A phenylalanine on a β-strand marks this site on bacterial 3-dehydroquinate dehydratase, alongside an alanine-rich helix and the short loop that follows it. The binder is a 115-residue nanobody. All structures and changes in binding described here are computed, and none is measured.

Target sequence: MKNILVINGPNLNLLGKREPVLYGSQDFSEVLDELKSDFPDCTISYFQSNNESELINALHAAADSGIEGAVFNPAAFTHTSIALADAVAAIDLPVVEVHISNIYGREDFRQKSYISKYAAGVIAGFGVAGYRLAVSYLVRS

Starting nanobody: QLQLVESGGGLVQAGGSMRLSCAASRNVANFIVGWHRQAPGKQRELVAKIFLGVPIYADSVKGRFTISRDNTKNTVYLQMNSLKVEDTAVYYCAALDVKTRPHYWGQGTQVTVSS

Residues are numbered sequentially along each chain, not by an antibody scheme. Initially, N30 in the binder's CDR1 rests on that phenylalanine, target F47. CDR2 spans the target's strands, the end of the helix and the S65–I67 loop, with binder K49 forming a salt bridge to target D64. CDR3 meets the helix around target N57.

## Round 1: N30I/F51Y

N30I/F51Y probably impairs binding severely, according to the prediction. In the starting design, binder N30 touches target F47, while binder F51 in CDR2 lies against target A61, S65 and I67. The variant cannot be placed reliably on the target, so its contacts are unknown, and this round does not separate the two mutations.

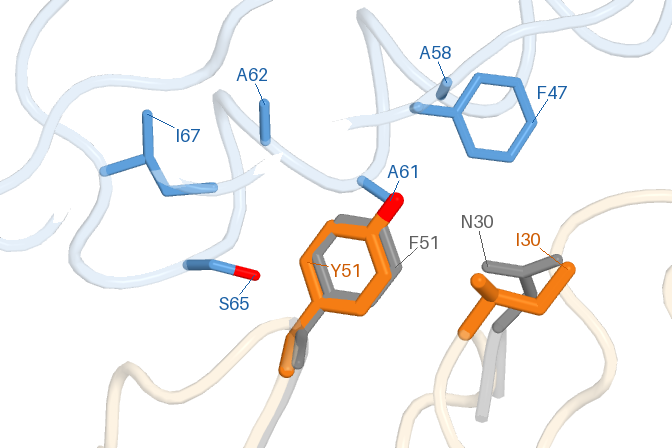
N30I/F51Y near target F47, A61, S65 and I67, with old side chains in gray, new ones in orange and target residues in blue. The close-ups each come from a single predicted structure, whose polar contacts are dashed; only those that persist from model to model count as bonds in the text.

## Round 2: F51Y/R101Y

For F51Y/R101Y, the prediction is weaker affinity than that of the starting design. Binder Y51 still meets target A61, S65 and I67, and Y101 in CDR3 touches target N57 as the arginine does. Elsewhere, binder N30 loses its contact with target F47, which may contribute to the decline. Neither mutation is kept.

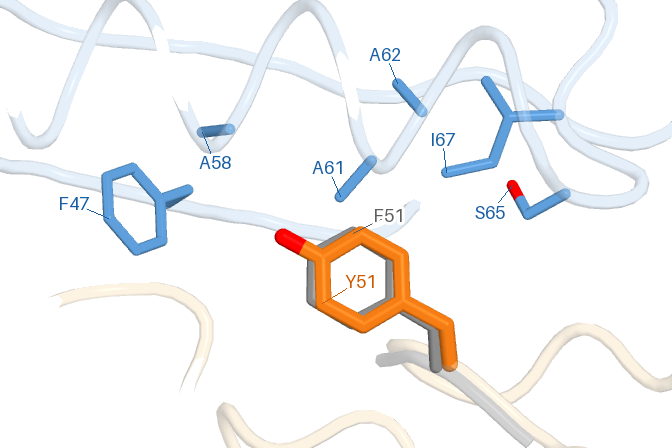
F51Y with target F47, A58, A61, A62, S65 and I67.

## Round 3: F51Y

Following F51Y alone, the binder is expected to bind far less tightly, and no dependable binding geometry emerges. Tyrosine adds only a hydroxyl, which may be hard to fit or to desolvate against target A61 and I67. This mutation could account for the loss in round 1, and R101Y appears to soften its effect in round 2. The starting design remains the running best.

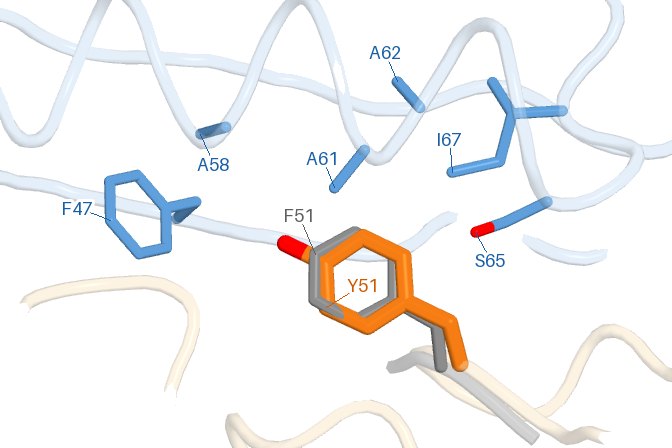
F51Y and the surrounding target residues, including A61, A62, S65 and I67.

## Round 4: V98E

Put simply, V98E is predicted to make the binder stick much less tightly. V98 in CDR3 sits against target N57, A58 and A61, and hydrogen-bonds to N57 through its backbone. The glutamate variant has no trustworthy placement and is dropped. A likely reason is that the alanine methyl groups offer nothing to compensate a buried negative charge.

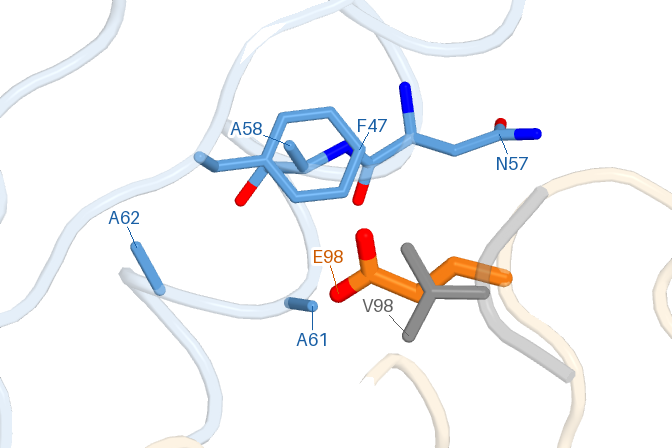
V98E, with the variant superimposed on the earlier design's pose, beside target F47, N57, A58, A61 and A62.

## Round 5: G53E

It seems that G53E, when placed in the running best, is favorable to predicted binding. This CDR2 glycine has no stable target contact, whereas glutamate lies against target S45 and hydrogen-bonds to it. Binder F51 also gains contact with target A62, although binder L52 loses its backbone hydrogen bond to S45. The gains apparently outweigh that loss, and G53E is carried forward.

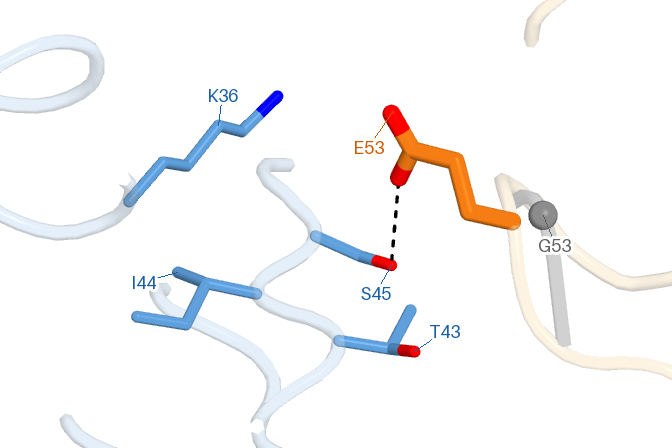
G53E with target K36, T43, I44 and S45.

## Round 6: F51S/I56R

Modelling indicates that F51S/I56R probably does great harm to binding. In the running best, F51 covers target A61, A62, S65 and I67, and I56, also in CDR2, touches target S65. The variant's position on the target is uncertain. Removing the ring or adding a long, charged side chain beside the loop could each be responsible, and the pair is discarded.

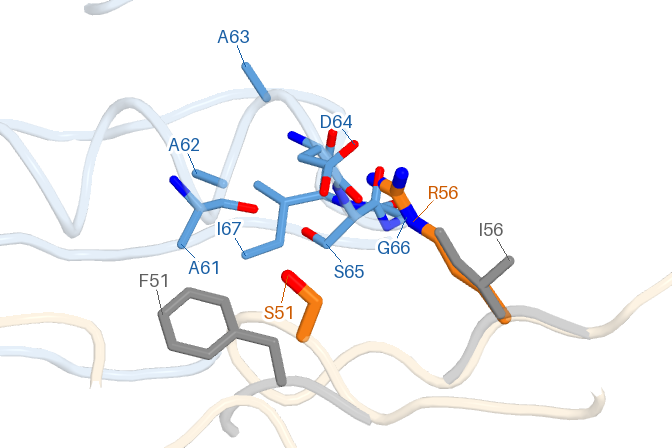
F51S/I56R, with the variant overlaid on the earlier design's pose, along target A61 to I67.

## Round 7: K99N

For K99N, computed affinity falls. K99 in CDR3 lies along target F47 and E54, with a backbone hydrogen bond to target N57. Asparagine touches E54 and hydrogen-bonds to N57 but misses F47, plausibly because it is shorter. Binder E53 also lets go of target S45, and binder V98 of target A58. The lysine stays.

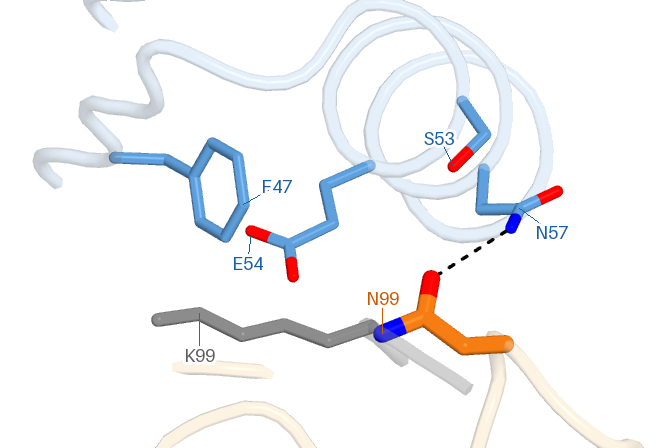
K99N with target F47, S53, E54 and N57.

## Round 8: N30W/L52W

Following N30W/L52W, the binder is predicted to hold the target far more weakly. Binder N30 and L52 contact target F47 and S45, respectively, on the same strand. With tryptophan at both positions, no reliable complex is obtained. One or both indoles may be too bulky to lie against that strand, and neither is retained.

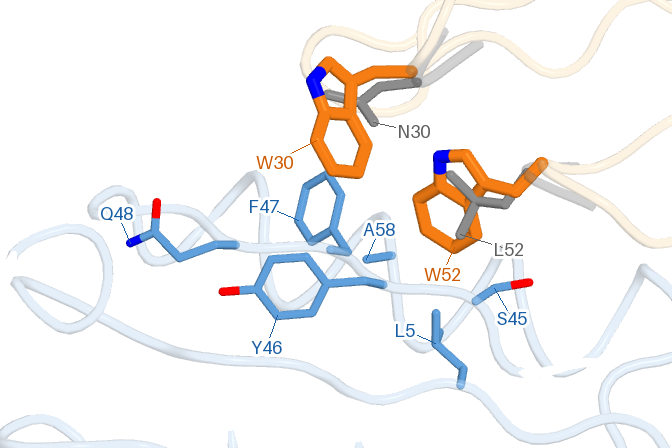
N30W/L52W with target L5, S45, Y46, F47, Q48 and A58.

## Round 9: F51L/L52I

In short, F51L/L52I greatly loosens the binder's modelled grip. The mutations replace the ring that covers target A61, A62, S65 and I67 and put a β-branched side chain in place of the leucine on target S45. The new contacts cannot be assigned with confidence. Both replacements are hydrophobic, which suggests that shape matters in this part of CDR2. The running best is unchanged.

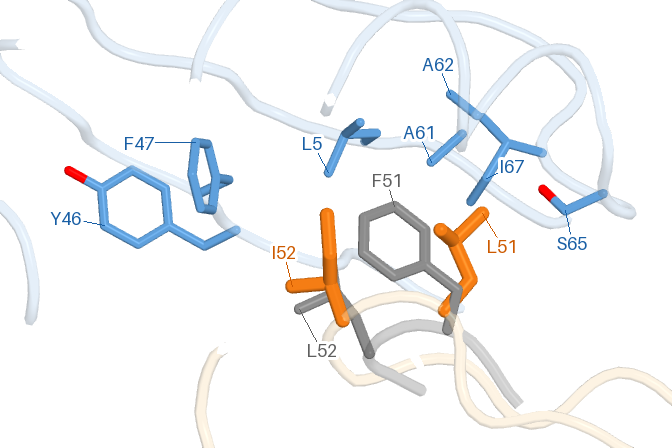
F51L/L52I with target L5, Y46, F47, A61, A62, S65 and I67.

## Round 10: R101L

R101L, placed in the running best, appears to improve computed binding. Arginine and leucine at this CDR3 position both rest against target N57, so the contacts do not explain the gain. Leucine may make the same contact at a lower cost in desolvation and lost flexibility. R101L joins G53E in the running best.

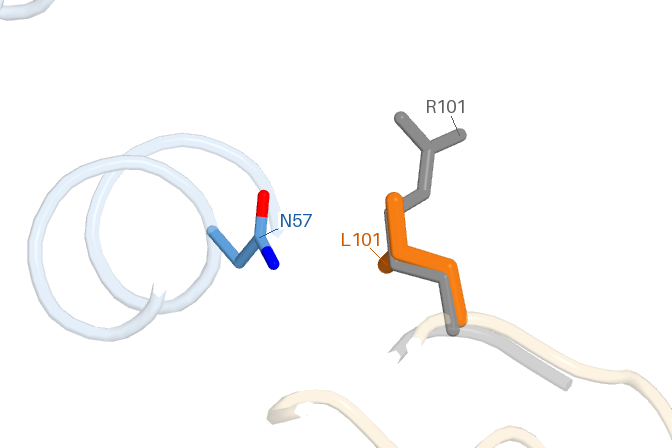
R101L beside target N57.

## Round 11: A29E

A29E probably makes no appreciable difference to predicted binding. Neither alanine nor glutamate at this CDR1 position maintains contact with the target, so the added charge presumably stays in solvent. The mutation is not carried forward.

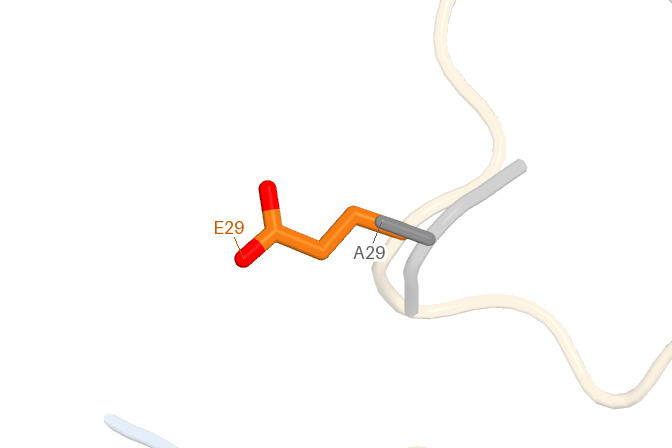
A29E, with no target residue close enough to be drawn.

## Round 12: N30Y/I56L

For N30Y/I56L, the prediction is higher affinity. The partners stay the same, with binder Y30 against target F47 and binder L56 against target S65. Tyrosine may offer F47 a broader, aromatic surface, and leucine may fit the loop better, but the gain cannot be assigned to either alone. Both enter the running best.

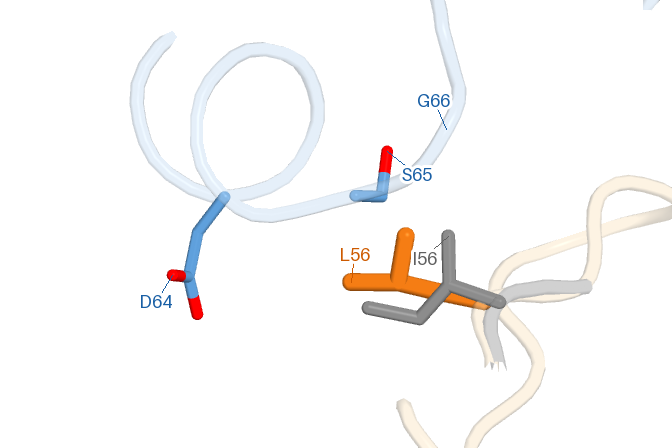
I56L with target D64, S65 and G66.

## Round 13: A29D

Following A29D, the binder is expected to bind about as tightly as the running best. Aspartate, like the alanine it replaces and the glutamate of round 11, finds no lasting partner on the target. Binder position 29 seems to tolerate an acidic side chain without benefiting from it, and alanine is retained.

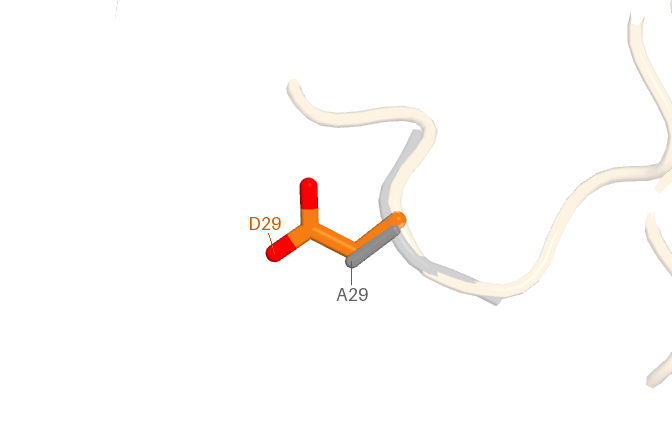
A29D, with no target residue near enough to appear.

## Round 14: F51L

Put simply, F51L alone is predicted to make the binder stick far less tightly, and it is not kept. Phenylalanine spans target A61, A62, S65 and I67, whereas the leucine variant settles into no convincing arrangement. Taken with the tyrosine result, this suggests that the junction of helix and loop needs a broad, flat ring without a polar tip. F51L may also be enough to explain round 9.

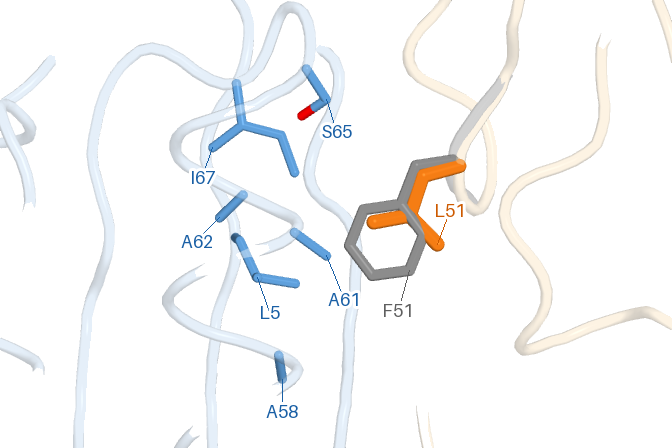
F51L, with the variant superimposed on the earlier design's pose, near target L5, A58, A61, A62, S65 and I67.

## Round 15: K99N

It seems that K99N, in a running best that now includes Y30, L56 and L101, is strongly unfavorable to predicted binding. Asparagine hydrogen-bonds to target N57 but gives up the lysine's contacts with both target F47 and E54, and binder L56 separates from target S65. The penalty is larger than in round 7 and again suggests that the lysine's reach matters. K99 is retained.

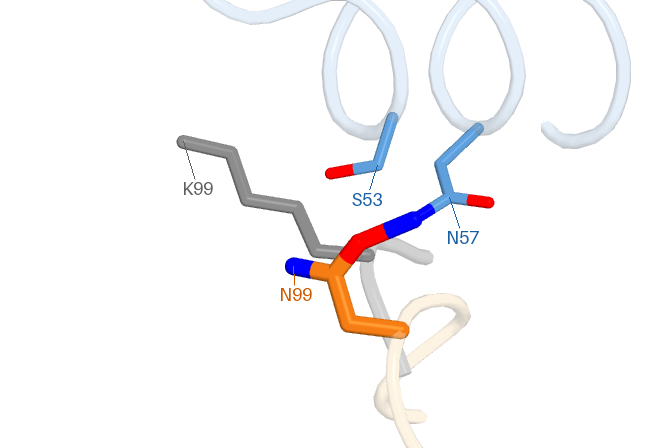
K99N, with the old binder overlaid on the new pose, beside target S53 and N57.

## The final design and the target's preferences

The best design overall carries N30Y/G53E/I56L/R101L. It is predicted to bind far better than the starting nanobody, and its interface is modelled with confidence.

Final sequence: QLQLVESGGGLVQAGGSMRLSCAASRNVAYFIVGWHRQAPGKQRELVAKIFLEVPLYADSVKGRFTISRDNTKNTVYLQMNSLKVEDTAVYYCAALDVKTLPHYWGQGTQVTVSS

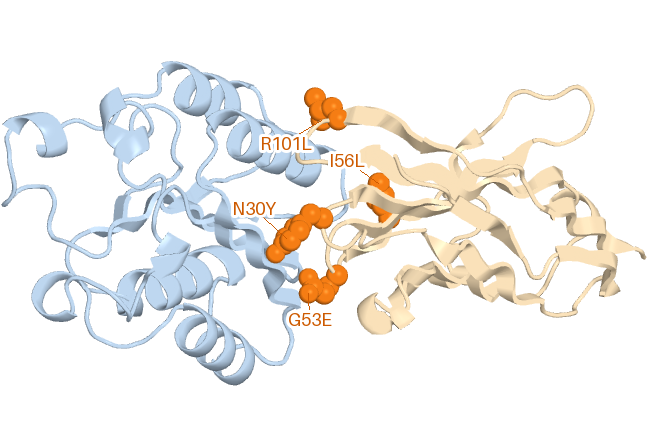
The whole final complex, with the target in pale blue, the binder in pale orange and side chains that differ from the start as orange spheres.

The predictions favor an interface built on binder F51, V98 and K99. Position 51 prefers phenylalanine over target A61, A62, S65 and I67. Position 98 suits a compact, nonpolar side chain against the helix, and position 99 a long one that reaches target F47 and E54, while the backbone at both positions hydrogen-bonds to target N57. The final model also places binder K49 on target D64, binder V54 on target N3, G66 and I67, and binder I32 on target A61, although no mutation tests these contacts.

Around this core, the predictions favor a glutamate at binder position 53 to hydrogen-bond with target S45, leucine over arginine at 101, and tyrosine at 30 together with leucine at 56. Position 29 is indifferent to the acidic residues tried. They argue against tyrosine or leucine at 51, glutamate at 98 and the shorter asparagine at 99. F51S/I56R and N30W/L52W are also disfavored, though only as pairs, since their individual effects remain unresolved.